Changing a minibinder against phosphinothricin acetyltransferase

The target was phosphinothricin acetyltransferase from Acetanaerobacterium elongatum.

Target sequence: MRNDNKAPSQSAKHLLMKAVTIMNIREVGIADIPELTRIYNEGVEDRIATYLTQPQTESTRLAWFLMLPARCKVLAAFDETGRMAGWASLNPVKHSAAPHVFDHISNISVYVARESRGKGIGLALLHALDKTARAQGFTRLELDVFDFNTAAIRLYEKAGFTVAGTYHNRAVYEGKPSNVVFMEKSL

Starting binder, the first template: SKEEFLKKFKKGAKIALKYLQKKNGDEEIREAFSKFGKKLKEKLPNYELELYKKDGEFKFKIKKIQ

Predicted structure:
Amino acid sequence: MRNDNKAPSQSAKHLLMKAVTIMNIREVGIADIPELTRIYNEGVEDRIATYLTQPQTESTRLAWFLMLPARCKVLAAFDETGRMAGWASLNPVKHSAAPHVFDHISNISVYVARESRGKGIGLALLHALDKTARAQGFTRLELDVFDFNTAAIRLYEKAGFTVAGTYHNRAVYEGKPSNVVFMEKSL
Amino acid sequence: SKEEFLKKFKKGAKIALKYLQKKNGDEEIREAFSKFGKKLKEKLPNYELELYKKDGEFKFKIKKIQ
Repeated sequence: MRNDNKAPSQSAKHLLMKAVTIMNIREVGIADIPELTRIYNEGVEDRIATYLTQPQTESTRLAWFLMLPARCKVLAAFDETGRMAGWASLNPVKHSAAPHVFDHISNISVYVARESRGKGIGLALLHALDKTARAQGFTRLELDVFDFNTAAIRLYEKAGFTVAGTYHNRAVYEGKPSNVVFMEKSL
Repeated sequence: SKEEFLKKFKKGAKIALKYLQKKNGDEEIREAFSKFGKKLKEKLPNYELELYKKDGEFKFKIKKIQ
């Protein structure tokens, strides 16, 4: 799920006028988990994490990070003060009966800190994730997003994703059935 | 602090081990914990993660080596 789309909905105008300076985008290490967790929980609180309604602890996020396959990299963008502005991850796609049939695909997640939304961070992370995914042998990226998150959908379209379909009433969120849009991109 | 980091790392590894033991065979669990050990060393080079079995269940401990 993408946080950038909850900032002023006109993030493209900010990019045209002035972009935030990102000092670097690099791989996340375990020392980065506290800031990664904070940003993740902002996404949960702001209803832009697709399925989760409860914040997670740093230990739970660390466990998630530890269990990721080696090729499923996690990247973070840092601002000029050295603070994390956002992060994105490659996640495995698994099939229980045919565990390797999807090894060419990664499902992705993107989160941008509240104070950094609407400043092009999400797009920068998506571009860096493309390069990393190619280097790791992935040929396809996929994601899912609530249909009401139109700013995220626009961001993903700008990053080269296209809508593959909509699963109607796929998720019950806050007691309400919601549609989930599935998006895809060839690398 | 180092102590706070180790406490959180141990808790995270314990959570991960519970998940891995539900769904994986021994060799997958050993491989995963080898990777966890490498990640630990990136932050704390003088520490090692040791995986072992007790009463048919995997357990781990973290040891300072220098």

All structures here are predictions, and the effect of each change on binding was calculated, not measured.

1. A16D+F36L scored far below the template. The binder's A16, in its first helix, had rested against the target's M67, while F36, in its second helix, had leaned on the target's L66. The mutant could not be placed on the target with confidence. Aspartate brings a charge to a greasy surface, and leucine offers less area than phenylalanine, so either change could have been responsible.

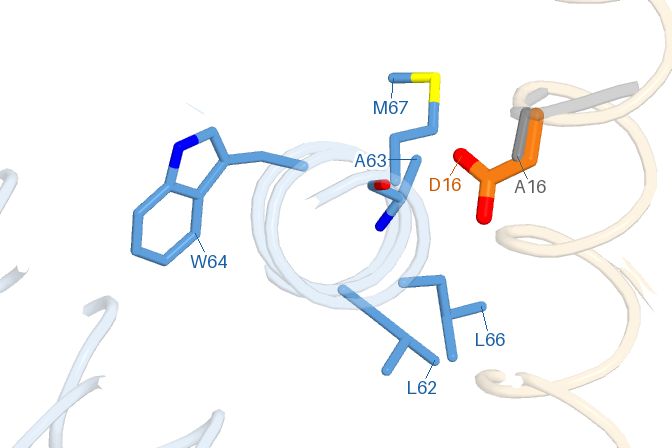
A16D near target residues L62, A63, L66 and M67, with the mutant laid onto the template's pose; the old side chain is gray, the new one orange and the target's residues blue. Here and below, any dashes link polar atoms that lie close in one sampled model; the discussion ignores those that don't recur across predictions.

2. With G12S+K39M, computed binding went down sharply. In the template, G12 of the first helix lay just within reach of the target's S59, L62, A63 and L66. The binder's K39, in the second helix, touched the target's I30 and F65 and made a hydrogen bond to the F65 backbone. No reliable pose emerged for the mutant. Serine may have crowded the space over the glycine, and methionine has no amino group to donate a hydrogen bond, but the two effects could not be separated.

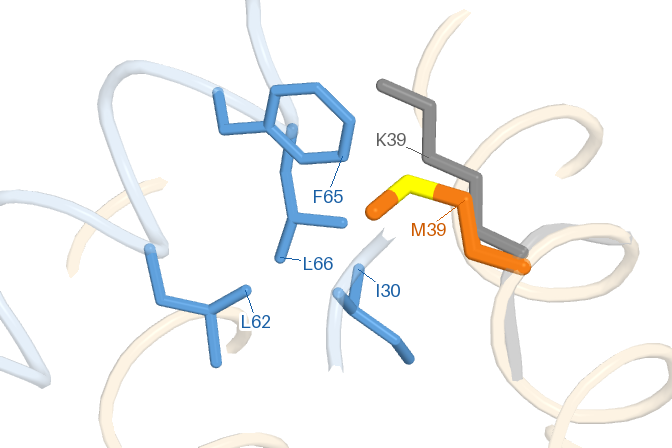
K39M near target residues I30, L62, F65 and L66, with the mutant laid onto the template's pose.

3. K11N left computed binding about where it was, and the template was kept. The lysine, in the binder's first helix, had lain against the target's S59, which the shorter asparagine only grazed. Neither that contact nor the positive charge seemed to matter much.

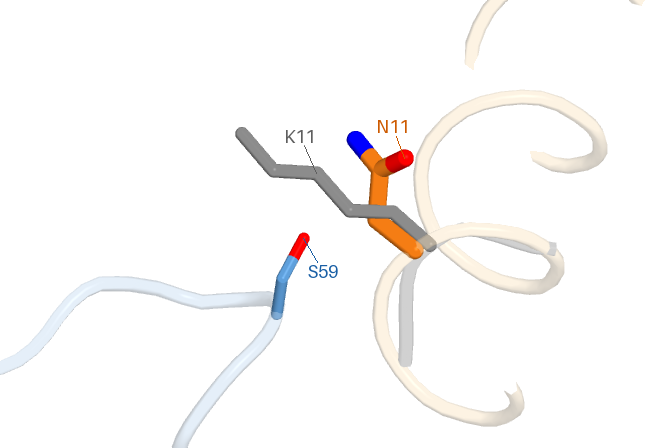
K11N beside the target's S59.

4. The calculation strongly disfavored F9V+F36L. The binder's F9 had reached from the first helix into a hydrophobic patch formed by the target's I30, L62 and L66, with F36 meeting L66 from the second helix. Shrinking both rings left no dependable model of the complex. The patch may have been underfilled, and valine is also a poorer helix former than phenylalanine.

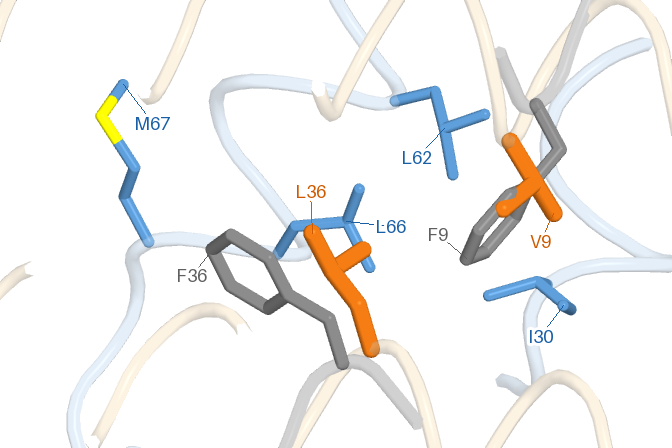
F9V+F36L near target residues I30, L62, L66 and M67, with the mutant laid onto the template's pose.

5. K11R+F36L was computed to be highly unfavorable. The template's contacts with the target's S59 and L66 gave way to an uncertain pose. Arginine preserves the charge at position 11, which had already tolerated asparagine, so suspicion fell on the loss of the F36 ring. Every mutant carrying F36L had scored far below the template, although that change was never tested alone.

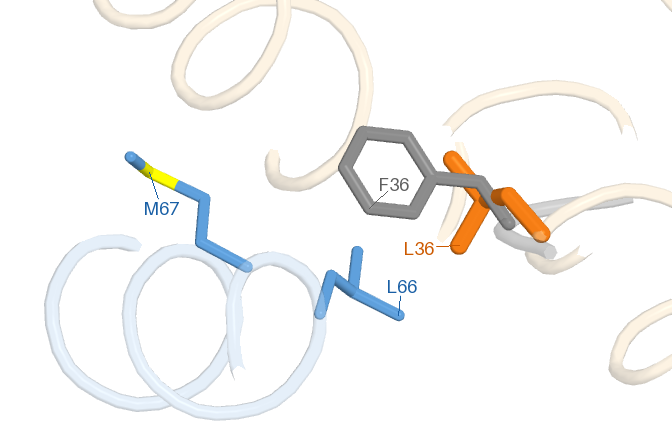
F36L beside target residues L66 and M67.

6. For K8L+K43R, computed binding went up substantially, and this mutant became the template. K8, in the binder's first helix, had formed a salt bridge with the target's E58. Leucine gave that up and nestled among the target's P34, E58, S59 and L62. In the second helix, K43 had rested on the target's A31, whereas arginine hardly reached it. The contacts pointed to position 8 as the likelier source of the gain: an exposed salt bridge competes with water and is often worth less than a well-buried nonpolar side chain.

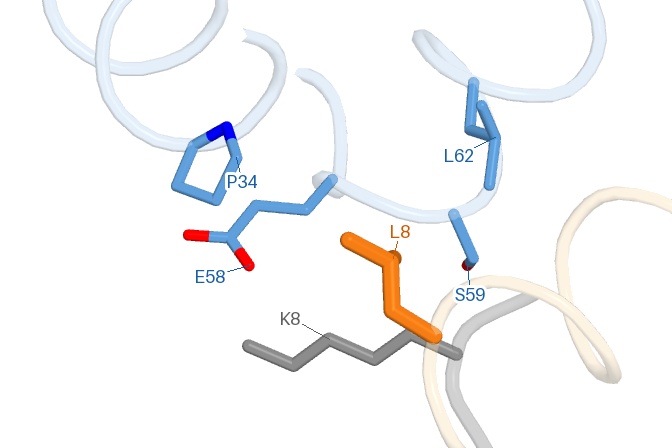
K8L among target residues P34, E58, S59 and L62.

7. F9L on its own scored far below the new template. Here the binder's F9 had steady contact only with the target's I30, and leucine retained it. The binder's L20 even picked up a contact with the target's M67. The contacts therefore did not explain the drop. The ring's size or flat shape may have mattered, either at the interface or in supporting the binder's own helices.

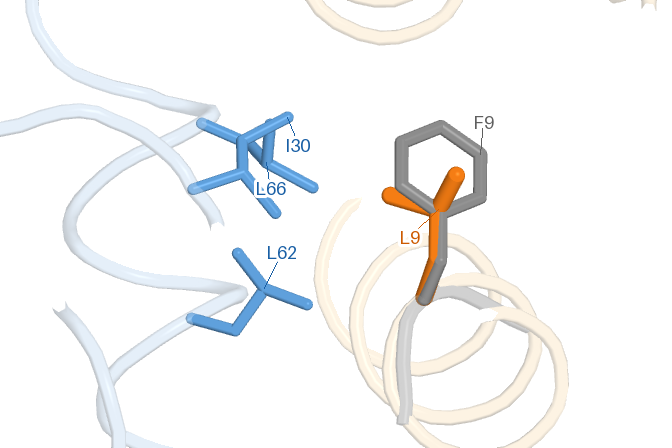
F9L near target residues I30, L62 and L66.

8. R43L was favored by the calculation and was carried forward. Where arginine had only brushed the target's A31, leucine sat against both I30 and A31, and the binder's F9 regained its contact with the target's L66. A nonpolar side chain was a plausible match for these nonpolar neighbors, though removing the long, positively charged arginine may itself have helped.

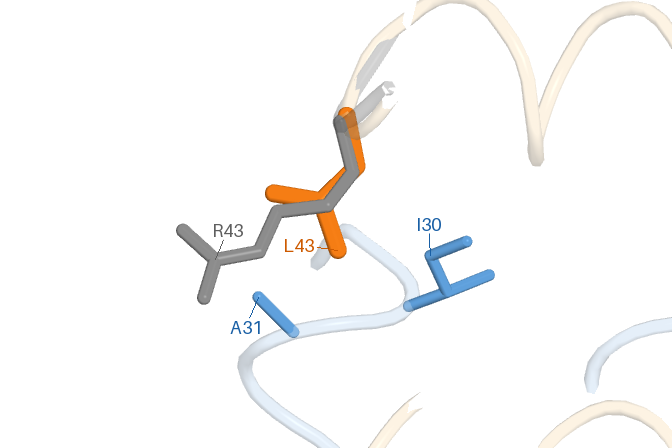
R43L beside target residues I30 and A31.

9. L8K+F9L brought a large fall in computed binding. Lysine restored the salt bridge to the target's E58, and its backbone made a hydrogen bond to S59, but the nonpolar contacts with P34 and L62 disappeared. The binder's L9 held on to the target's I30 and L62 while losing L66. Elsewhere on the binder, F5 left the target's I30, F36 moved onto it, and A16 traded the target's M67 for L66. Since F9L had been costly alone, this mutant could not isolate position 8, but the recovered salt bridge clearly did not rescue it.

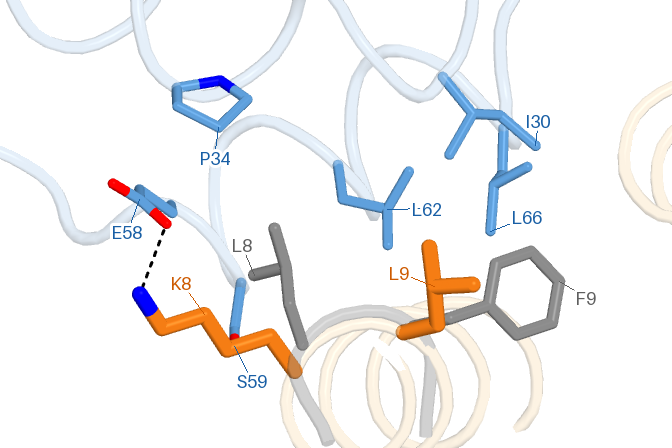
L8K+F9L among target residues I30, P34, E58, S59, L62 and L66.

10. F5Y+F9K was heavily disfavored by the calculation. Both phenylalanines of the binder's first helix had touched the target's I30, and F9 had also covered L62 and L66. The mutant's position on the target was uncertain. Tyrosine adds only a hydroxyl, while lysine puts a charge into the hydrophobic patch. Given the earlier results at position 9, F9K was the more probable cause.

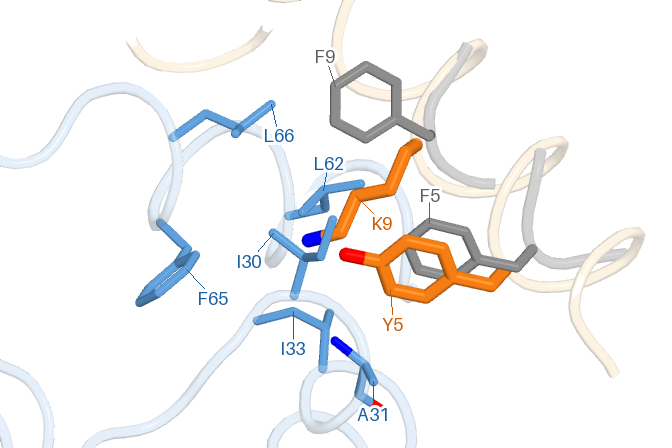
F5Y+F9K near target residues I30, A31, I33, L62, F65 and L66, with the mutant laid onto the template's pose.

11. E28K+L43D scored above the template and replaced it. Position 28, in the binder's second helix, made no lasting contact with the target as either glutamate or lysine. Aspartate at 43 only skimmed the target's I30 and A31, where leucine had sat firmly. The binder's F36 gained the target's M67, but F9 lost L62 and K39 lost I30. These contacts offered no clear reason for the gain. The rearranged charges may have affected the binder's helices or its long-range attraction to the target, and neither change could be credited alone.

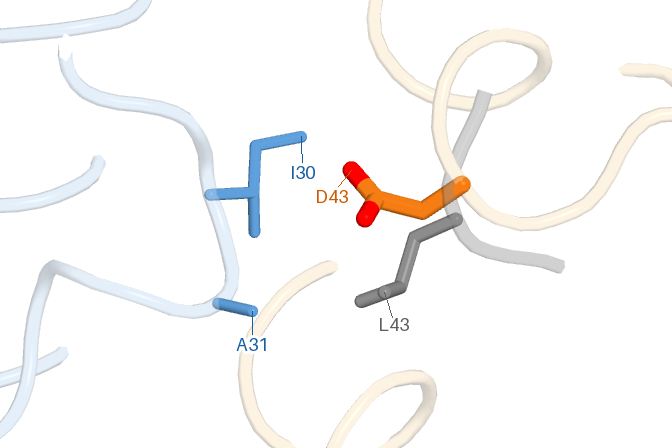
L43D beside target residues I30 and A31.

12. Computed binding dropped steeply with L20K+D43R, and the binder shifted on the target. L20, in its first helix, had touched the target's M67, but lysine found no steady partner. R43 left the neighborhood of I30 and A31 to lie against the target's L68 and hydrogen-bond to the backbone of F65, P69 and C72. Meanwhile the binder's F5, L8 and A16 lost the target's A31, P34 and A63, respectively. The new hydrogen bonds apparently did not make up for the disturbed nonpolar contacts along the first helix.

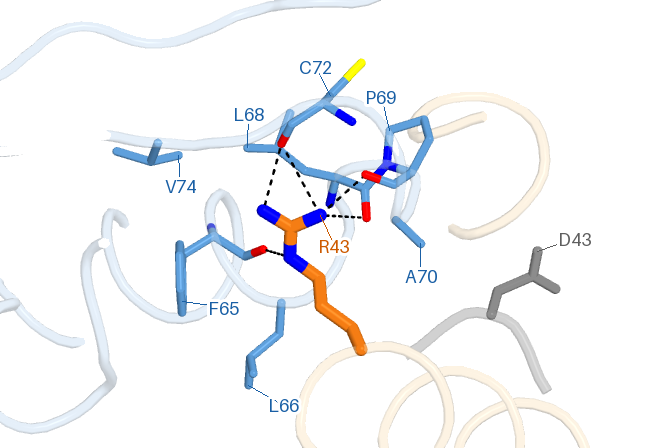
D43R near target residues F65, L68, P69 and C72, with the template laid onto the mutant's pose.

13. F5L+K35R was computed to be roughly neutral and was not adopted. Leucine at binder position 5 met the target's I30 and A31 just as phenylalanine had. In the second helix, K35 had made a hydrogen bond to the backbone of the target's L68, while arginine merely brushed L68 and A70. The binder's D43 gained contact with the target's I30, including a hydrogen bond to its backbone. Position 5 appeared not to need a ring, although gains and losses could have canceled.

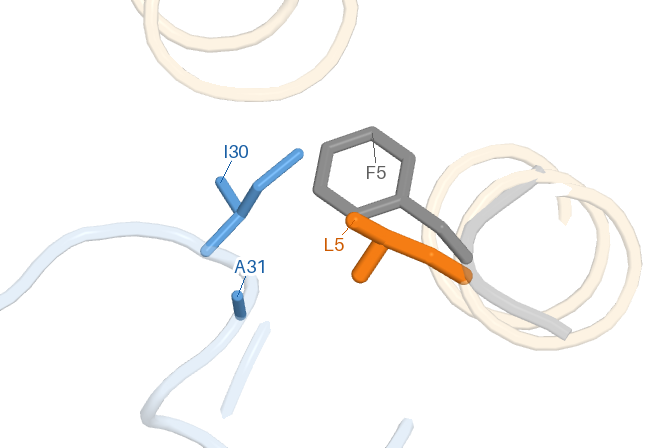
F5L beside target residues I30 and A31.

14. K11E scored about level with the template, which stayed in place. Lysine and glutamate each made only glancing contact with the target's S59. With even a charge reversal tolerated, binder position 11 looked like a solvent-facing site at the rim of the interface.

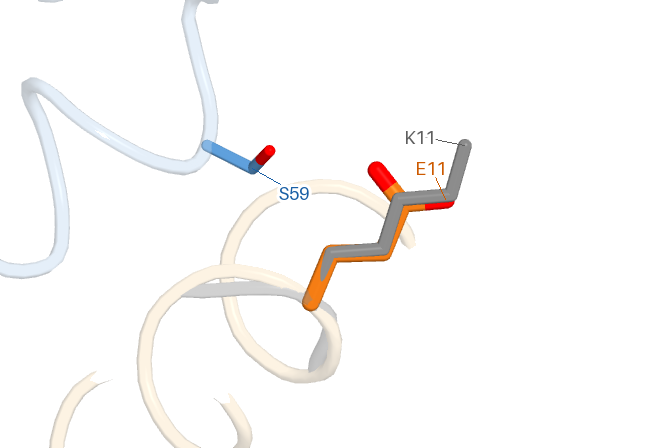
K11E beside the target's S59.

15. F5L+L20K was computed to be very unfavorable. The binder's F5 had covered the target's I30 and A31, and L20 had met M67, but the mutant gave no trustworthy pose. F5L had been tolerated alongside K35R, whereas both mutants containing L20K had fallen far. That suggested the target's M67 was better served by a hydrophobic neighbor than by a charged one.

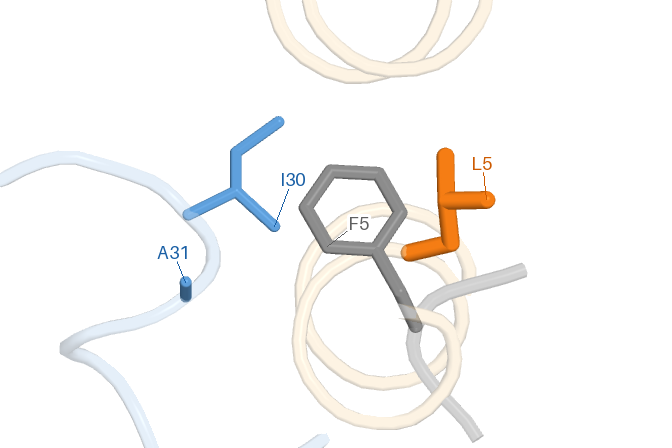
F5L beside target residues I30 and A31, with the mutant laid onto the template's pose.

16. G12Q alone sent computed binding far down. The binder's glycine had faced the target's S59, L62, A63 and L66 with only the lightest contact, and with glutamine the complex could no longer be modelled confidently. What looked like a minor position was probably a place where the helices came too close to admit a side chain. The earlier mutant containing G12S fitted the same reading.

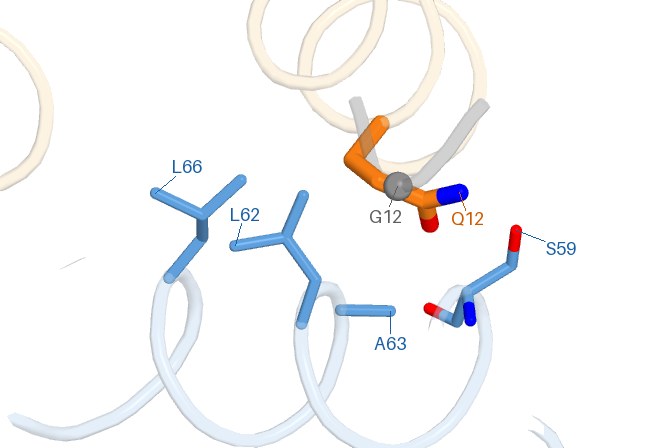
G12Q facing target residues S59, L62, A63 and L66.

17. I15L+D43M scored below the template. I15, in the binder's first helix, had spanned the target's S59 and A63, but leucine kept only S59. Methionine at 43 just grazed the target's A31, and the binder's F5 lost its contact with that residue. Isoleucine's branching close to the backbone may have fitted better against A63, though the methionine could equally have been at fault.

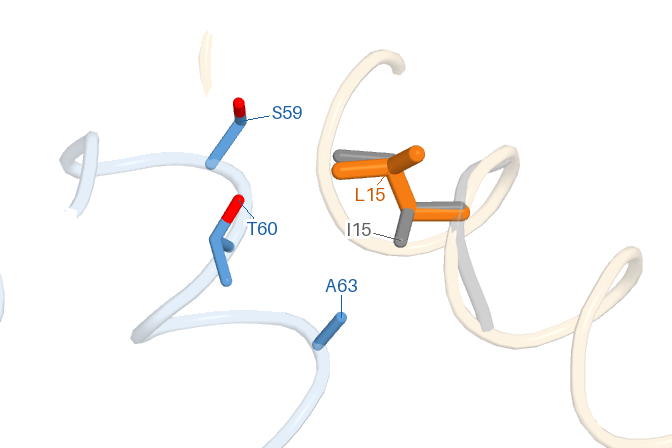
I15L near target residues S59, T60 and A63.

The best design overall was mutant 11, which differed from the start by K8L+E28K+K43D. It scored far above the starting binder, and its interface was predicted with confidence.

Final binder: SKEEFLKLFKKGAKIALKYLQKKNGDEKIREAFSKFGKKLKEDLPNYELELYKKDGEFKFKIKKIQ

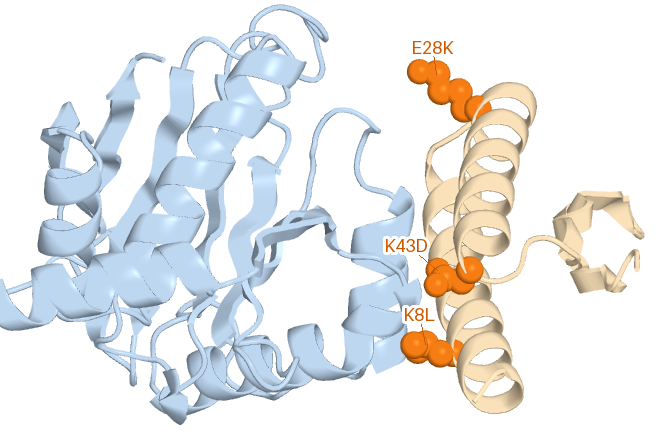
The whole final complex, with the target in pale blue, the binder in pale orange and the side chains that differ from the start as orange spheres.

The predictions favored a binder that covered the nonpolar face of the target's helix from S59 to M67, together with the neighboring I30, A31 and P34. The binder's first helix carried most of this. It did best with leucine at 8 among the target's P34, E58, S59 and L62, phenylalanine at 9 against I30 and L66, and glycine at 12 where the helices approached closely. Nonpolar side chains at binder positions 5, 15, 16 and 20, along with the untested Y19, covered the target's I30, A31, A63 and M67. From the second helix, F36 met the target's L66 and M67, K39 lay along F65 and L66, and K35 reached the L68 backbone.

The clearest things to avoid, by the calculation, were a smaller side chain at binder position 9 and a bulky one at 12. Paired changes also argued against charges at 9, 16 or 20, against shrinking F36, and against trading L8 for a salt bridge. Position 11 accepted positive, neutral and negative polar side chains, and 5 appeared to accept leucine. At 43, leucine was favored over arginine, yet the best design carried aspartate there together with K28, so close contact at that site did not seem essential. Overall, the predictions favored preserving the snug hydrophobic fit over adding polar bonds around it.